Q: How does a nanobody grip a site where exposed hydrophobic side chains sit among both positive and negative charges? The target is an archaeal DNA/RNA-binding protein with an Alba-like domain.

Target sequence: MAEKKGNEKKENTKKKNKTSRPKRRFRINKKIEGKTGTIFIGHEDPFLYFPDMMSYFSRDEIEKVHLKARGKSISNAVNVAEQFKNRFSKEVKVEVKNVDIGTEEVPRKDRKGKIKMSFIDIMMTKLQDSESN

Starting nanobody: QVKLQESGGGLVQPGESLTLSCAVSVRLSDFYELGWYRQAPGKQREMVASIDSGGNIDYLDSVKGRFTVSRDNTKNTVKLQMNSLKPEDTAIYYCNAWNLDPDDIRPYWGQGTQVTVSS

In silico complex, binder last:
């Protein structure tokens, strides 16, 4: 259940068309191994991934960033990659260097055993241009 | 309009401390990510510290244990406590924020504040 803010005389200061509600705390699944950053893309709006992408591409030690997704999240991973590349080129210039697709087994959420799921692995790198403006 | 204003930079000796502050013109709850980047001469801008709306914090490896990011939602400020400063920490430090408005997603940057650690 979404947690509601209290109803007090401050409601008229809301700039939203709906009742303001607390965001659920979320954690982006991500890791760094050696010179590689990995961000696992789920169902969240693409913009929620952009700060982690900016952070990873802003580290000198990171040479590649992988966006990984499974099943229905595959389309979202493509959106995240392309939107970041195209919208934030003034901050950092990146390119999609490789795209792998395949099948992997994952544990079932509510049952014993595993299921096979399609995946995508989008590998992005910085373009070796001069500084961003 | 969102404005970020840094303060607290300066010239210090190695081993000294500084606290950077970033005044934000709107509520911090309007952002899902807040943090600090820095840019030294001739280098790319790099992330130093970040704090998200869930309270998760990340640091650049070279500053872990020396720097602490925090936020004060009542004062609309983000702070970076920098202890045990080294010459390699010399850079312009930028406050950074990512807004929650899905219709106009963009990073916001302050003007920067210079931190110089003498050698």
């Amino acid at each position: 259940m979404a947690e509601k803010k209290g109803n007090e005389k401050k409601e008229n200061t809301k700039k939203k068309n709906k009742t303001s509600r607390p965001k659920r705390r979320f954690r982006i699944n991500k890791k760094i191994e050696g010179k590689t950053g990995t961000i696992f893309i789920g169902h969240e709006d693409p913009f929620l991934y952009f700060p982690d992408m900016m952070s990873y591409f802003s580290r000198d030690e990171i040479e590649k960033v992988h966006l990984k997704a499974r099943g229905k999240s595959i389309s979202n991973a493509v959106n995240v990659a392309e939107q970041f590349k195209n919208r934030f080129s003034k901050e950092v210039k990146v390119e999609v260097k490789n795209v792998d697709i395949g099948t992997e087994e994952v544990p079932r959420k509510d049952r014993k055993g595993k299921i096979k799921m399609s995946f995508i692995d989008i590998m992005m790198t910085k373009l070796q241009d001069s500084e961003s403006n | 309009q969102v404005k970020l204003q840094e303060s607290g930079g300066g010239l210090v000796q190695p081993g000294e401390s500084l606290t950077l502050s970033c005044a934000v013109s709107v509520r911090l709850s309007d952002f899902y990510e807040l943090g600090w980047y820095r840019q030294a001469p001739g280098k790319q801008r790099e992330m130093v510290a970040s704090i998200d709306s869930g309270g998760n914090i990340d640091y650049l490896d070279s500053v872990k244990g020396r720097f602490t990011v925090s936020r004060d939602n009542t004062k609309n400020t983000v702070k970076l406590q920098m202890n045990s400063l080294k010459p390699e920490d010399t850079a312009i430090y930028y406050c950074n924020a990512w807004n929650l408005d899905p219709d106009d997603i963009r990073p916001y940057w302050g003007q920067g504040t210079q931190v110089t650690v003498s050698s």

A: It has to cover the oily surface while finding partners for the polar groups it buries. The structures and binding effects here all come from computation, not measurement. Numbering runs sequentially along each chain, not by an antibody scheme.

At the start, binder Trp98 in CDR3 lies against target Phe50, Pro51, Met54 and Phe88, while CDR2 reaches target Arg27 and Lys30. Each step edits the best design so far, the template.

Q: Do Y32W and D52Y give the target a stronger partner than the starting template?

A: No, a far weaker one is predicted. Binder Tyr32 in CDR1 rests on target Phe47, Leu48 and Pro51 and hydrogen-bonds to the Phe47 backbone, while binder Asp52 in CDR2 grazes target Phe26. The variant has no reliable pose. Either larger side chain might crowd the interface.

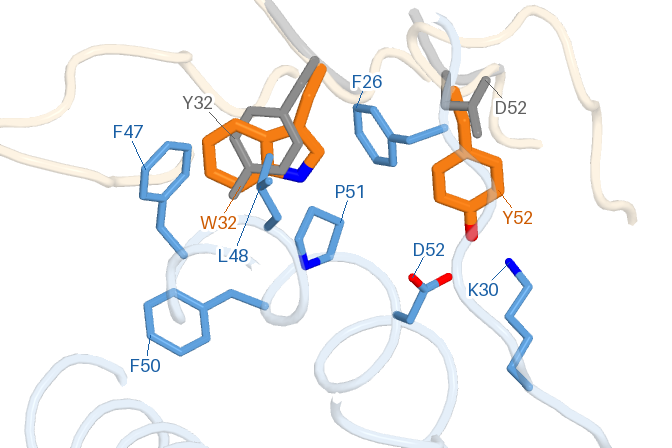
Y32W and D52Y laid onto the earlier pose, with old side chains gray, new ones orange and target residues, including Phe26, Phe47 and Pro51, blue. Throughout, dashed lines are the polar contacts of just the one model drawn; the text follows the consensus of the predictions, so the two can differ.

Q: Does the N56R and P107G variant lose or gain affinity?

A: It loses much of its predicted affinity. Binder Asn56 in CDR2 hydrogen-bonds to target Arg27 and the Phe26 backbone, and binder Pro107 in CDR3 meets target Phe88 and Glu91. No convincing complex emerges afterward. Arginine may repel target Arg27, or glycine may loosen the loop.

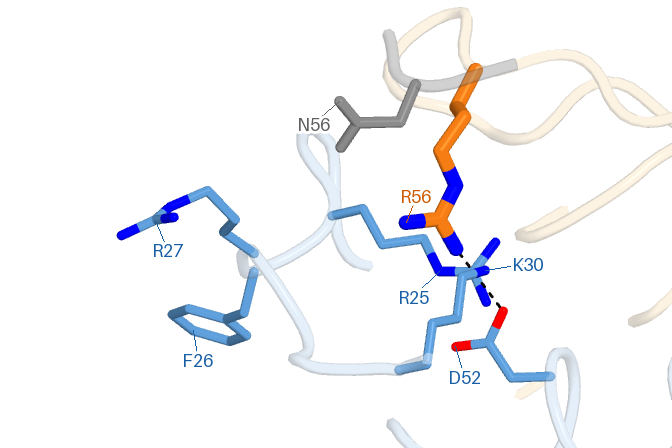
N56R beside target Phe26, Arg27 and Lys30.

Q: Is D58E likely to hurt the interaction?

A: No, it is predicted to help, and it enters the template. Either acid at this CDR2 position pairs with target Lys30 and sits near target Asp52, so local contacts don't explain the gain. Elsewhere, binder Met47 gains a backbone hydrogen bond with target Ser58, and binder Leu100 reaches target Pro51, though some other packing is lost.

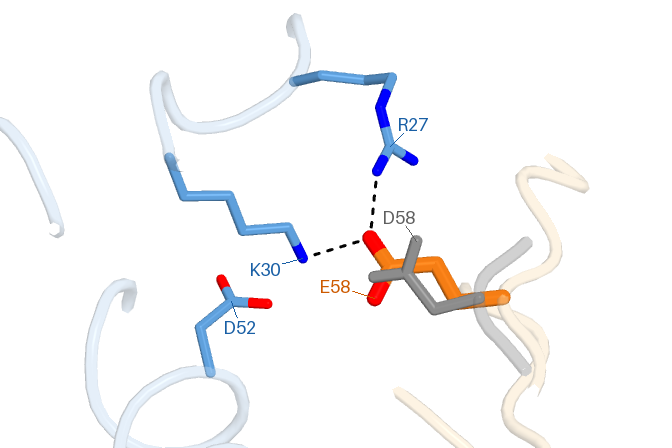
D58E with target Arg27, Lys30 and Asp52.

Q: Does D30P make a stronger partner?

A: No, the prediction is a much weaker one. Binder Asp30 in CDR1 has no lasting target contact here, and the variant cannot be placed reliably. Lost contacts don't explain this; proline may restrict the loop in a way this template tolerates poorly.

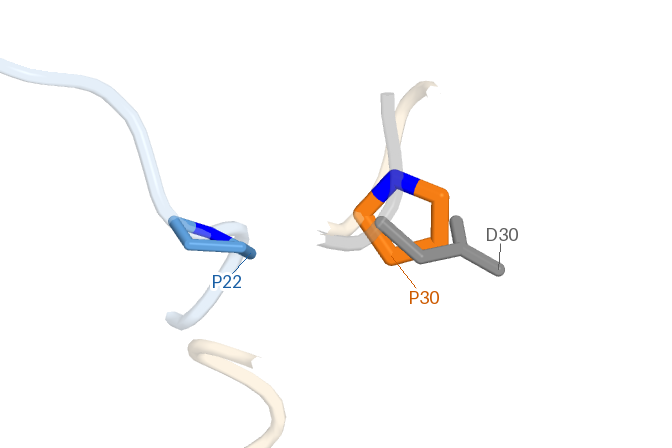
D30P laid onto the earlier pose near target Pro22.

Q: Do L100M and I105L together lose or gain affinity?

A: They lose predicted affinity. In CDR3, binder Leu100 covers target Phe47, Leu48 and Pro51, whereas methionine lies against target Lys23. At binder position 105, leucine keeps target Phe47 and the backbone hydrogen bond to Arg87, but loses isoleucine's packing against Phe50 and Arg87. Shape seems to matter alongside hydrophobicity, though neither edit is isolated.

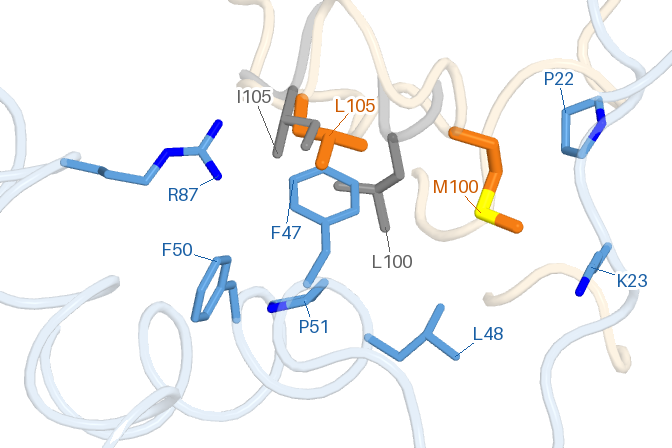
L100M and I105L among target Lys23, Phe47, Pro51 and Arg87.

Q: Are D30P, E33W and P107Q likely to hurt the interaction?

A: Yes, the predicted harm is large. In the template, binder Glu33 in CDR1 sits near the like-charged target Asp52, and binder Pro107 touches target Phe88 and Glu91. The variant finds no dependable pose. D30P does that alone, so this step says little about the other edits.

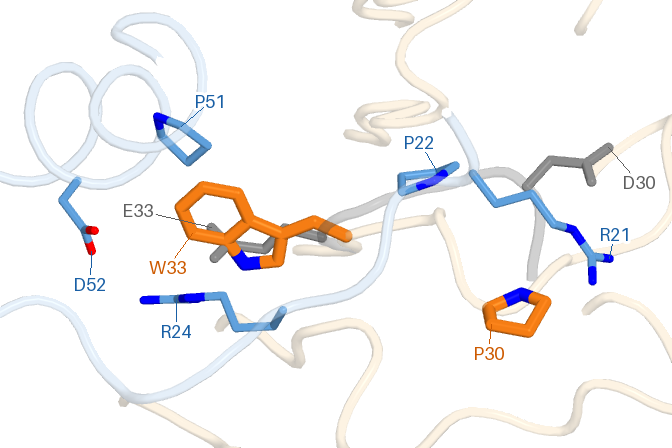
E33W and D30P laid onto the earlier pose near target Arg24, Pro51 and Asp52.

Q: Does I105P give the target a stronger partner?

A: No, a weaker one is expected. Proline still touches target Phe47 and Arg87 but loses Phe50, and the pose shifts. The backbone hydrogen bond to target Arg87 also goes. Proline has no amide hydrogen to donate, a plausible cost where that bond exists.

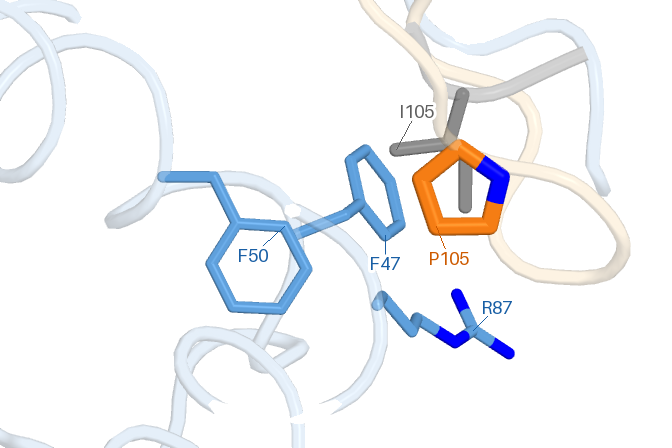
I105P with target Phe47, Phe50 and Arg87.

Q: Does the I105D variant lose or gain affinity?

A: Its predicted affinity falls sharply. Binder Ile105 lies against target Phe47 and Phe50, and with aspartate no trustworthy pose remains. Burying a charge against those rings probably costs more than nearby target Arg87 can repay.

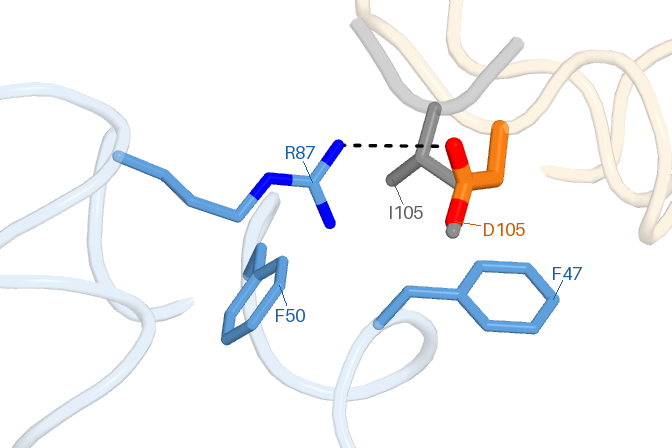
I105D with target Phe47, Phe50 and Arg87.

Q: Is W98Y likely to hurt the interaction?

A: Yes, it is predicted to hurt badly. Binder Trp98 spans target Phe50, Pro51, Met54 and Phe88, and the tyrosine variant has no clear placement. A smaller ring bearing a hydroxyl presumably suits this broad, oily patch less well.

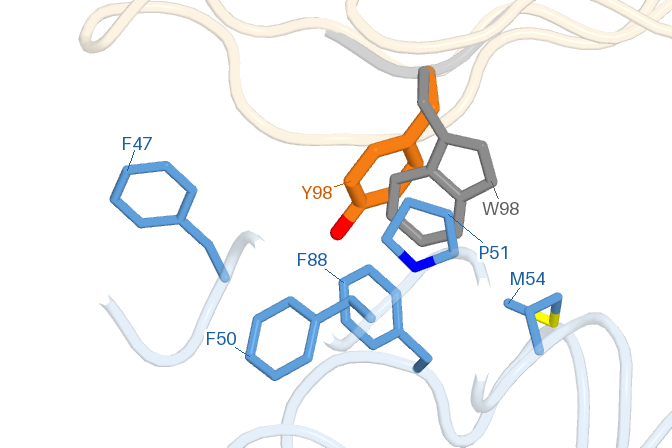
W98Y laid onto the earlier pose near target Phe50, Pro51, Met54 and Phe88.

Q: Does E33W alone make a stronger partner?

A: Yes, a stronger one is predicted, and it becomes the template. Glutamate puts a negative charge near target Asp52; tryptophan instead hydrogen-bonds to that residue and rests on target Pro51 and Ser55. Trading repulsion for a donor and a broad ring probably explains the gain. The pose shifts too: binder Asp30 pairs with target Arg25, and binder Asp52 takes over target Lys30 from binder Glu58.

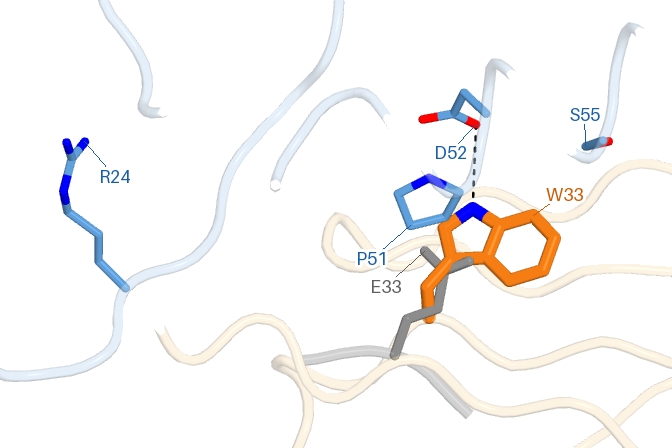
E33W beside target Pro51, Asp52 and Ser55.

Q: Do D30W and P102I lose or gain affinity?

A: They lose modelled affinity. Binder Trp30 gives up aspartate's salt bridge with target Arg25 and only brushes Arg21. In CDR3, binder Ile102 meets target Phe47, as proline does. The pose moves, and binder Trp33 loses its bond to target Asp52. These losses may outweigh new contacts from binder Tyr32.

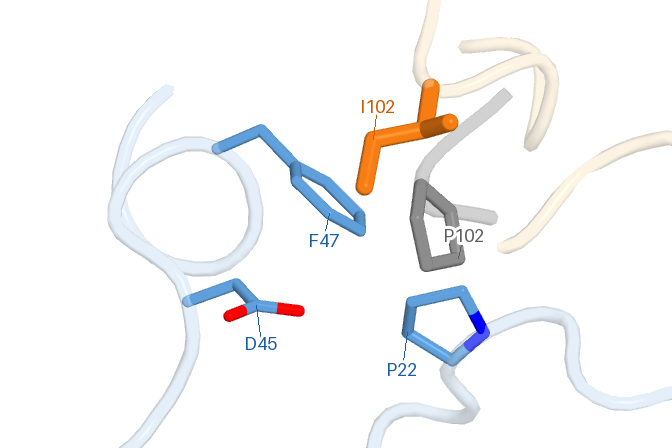
P102I near target Pro22, Asp45 and Phe47.

Q: Is D52L likely to hurt the interaction?

A: Yes, severe harm is predicted. Binder Asp52 forms a salt bridge with target Lys30 despite lying near target Asp52, whereas leucine makes no lasting contact. In the shifted pose, binder Asp30 and Trp33 also lose their polar bonds. The acid apparently helps hold this arrangement together.

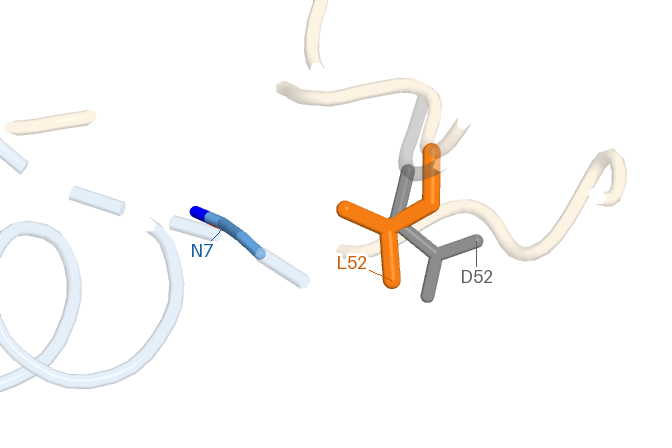
D52L with target Asn7, the old binder laid onto the new pose.

Q: Do W98L and D103Q give the target a stronger partner?

A: No, a far weaker one is predicted. Binder Trp98 covers the patch around target Phe50 and Phe88, while binder Asp103 in CDR3 only grazes target Lys18 and Thr19. The variant has no credible pose. Leucine may be too small for the patch, though the two edits are not separated.

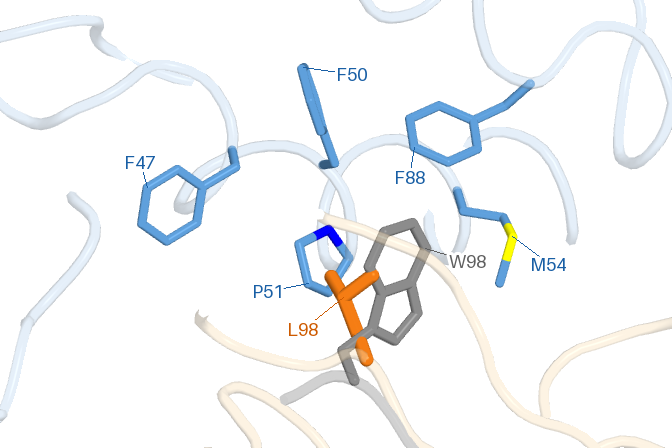
W98L laid onto the earlier pose near target Phe50, Pro51, Met54 and Phe88.

Q: Does the variant with F31Q, S53M and W98M lose or gain affinity?

A: It loses predicted affinity. Binder Gln31 in CDR1 lacks phenylalanine's faint contact with target Lys23 and Arg24, and binder position 53 in CDR2 skims target Leu48 instead of Phe26. Binder Met98 reaches the same residues as tryptophan, but the pose changes and binder Trp33 loses target Asp52 and Ser55. No single edit can be blamed.

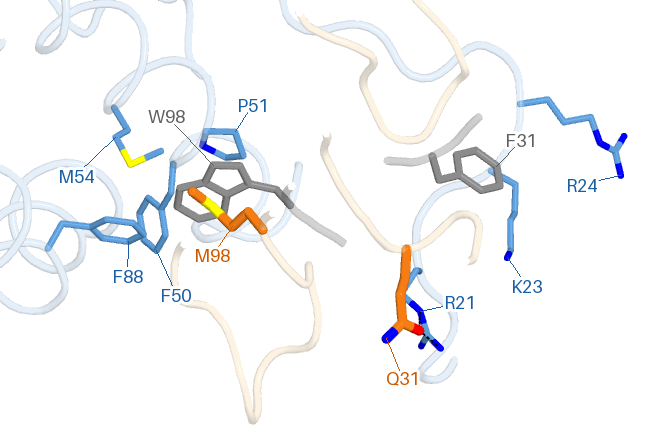
W98M and F31Q with target Lys23, Arg24, Phe50 and Phe88.

Q: Are W33Y, S53A and W98F likely to hurt the interaction?

A: Yes, the computed loss is large. Binder Tyr33 keeps target Pro51 but loses Ser55 and the hydrogen bond to target Asp52. Binder Phe98 no longer reaches target Phe50, and binder Ala53 brushes target Arg24 instead of Phe26. The binder moves, and its Asp30 and Asp52 lose their salt bridges. The smaller rings may lack tryptophan's reach, though no edit is isolated.

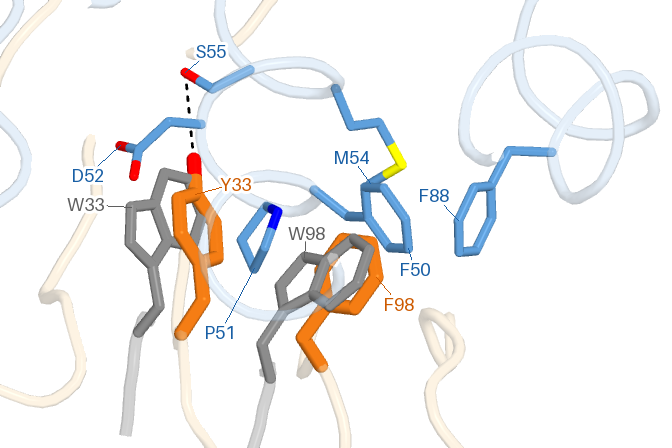
W98F and W33Y among target Phe50, Pro51, Asp52 and Ser55.

Q: Do E58D and P107F make a stronger partner?

A: Yes, a stronger one is predicted, and both enter the template, undoing D58E. Either acid at binder position 58 now pairs with target Arg59. Binder Phe107 lies against target Phe47 and Phe88, where proline meets Met54, Phe88 and Glu91. In the adjusted pose, binder Trp98 also reaches target Phe47, while binder Ile105 loses its backbone bond to target Arg87. Added aromatic packing may explain the gain, but the credit belongs to the pair.

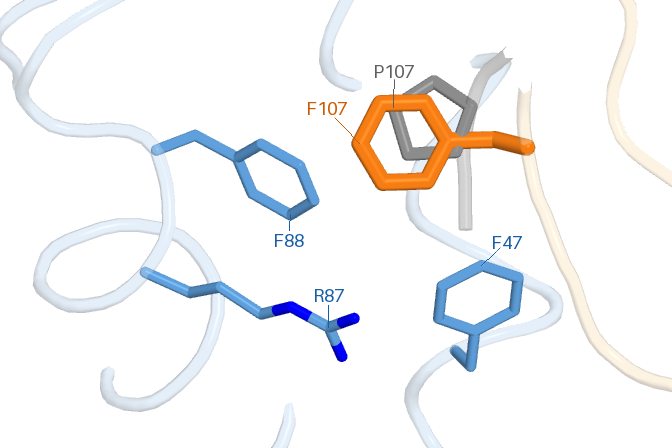
P107F near target Phe47, Arg87 and Phe88, the old binder laid onto the new pose.

Q: Do D30P, I105P and F107Q lose or gain affinity?

A: They gain predicted affinity, and all are kept. Binder Pro30 rests on target Arg25, as aspartate does. Binder Pro105 keeps target Phe47 but gives up Asp45 and Leu48. Binder Gln107 trades aromatic packing for a hydrogen bond to target Glu91, and binder Phe31 moves from target Arg25 to Phe26.

Each proline is harmful alone in an earlier template, so context seems to matter. Position 30 now lies against the target, and position 105 has no backbone bond left to lose. Which edit drives the gain is unknown.

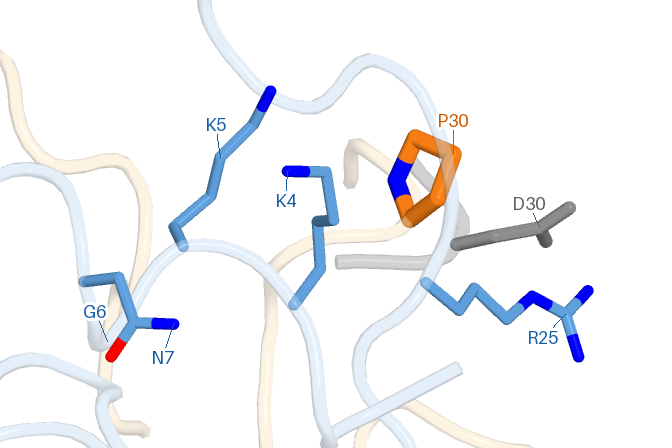
D30P beside target Arg25, with target Lys4 to Asn7 also drawn.

Q: Which design is best overall?

A: This last template, predicted to bind far better than the start, with a confidently modelled interface. Its net edits are D30P, E33W, I105P and P107Q.

Final nanobody: QVKLQESGGGLVQPGESLTLSCAVSVRLSPFYWLGWYRQAPGKQREMVASIDSGGNIDYLDSVKGRFTVSRDNTKNTVKLQMNSLKPEDTAIYYCNAWNLDPDDPRQYWGQGTQVTVSS

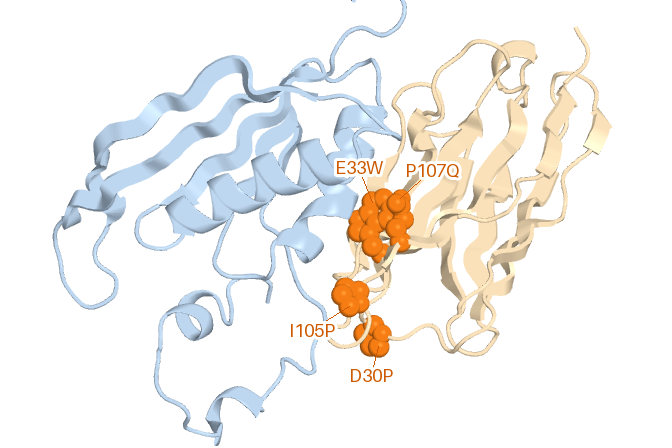
The whole final complex, target pale blue and binder pale orange, with side chains that differ from the start as orange spheres.

Q: What does this target want from a binder?

A: The predictions favor a hydrophobic center built on two binder tryptophans. Trp98 spans target Phe47, Phe50, Pro51, Met54 and Phe88, while Trp33 covers target Pro51 and Ser55 and hydrogen-bonds to target Asp52. Binder Leu100 and a nonpolar residue at 105, isoleucine or proline depending on context, cover target Phe47.

Around that center they favor acids facing the target's basic loops: binder Asp52 with target Lys30, binder Asp58 and Asp61 with target Arg59, and binder Asp101 and Asp103 with target Arg21. Binder Gln107 and Trp109 offer hydrogen bonds to target Glu91.

They disfavor an acid at binder position 33 or 105 and leucine in place of binder Asp52, and every variant with a smaller residue at 98 fares worse. Loop prolines need judging afresh whenever the pose changes.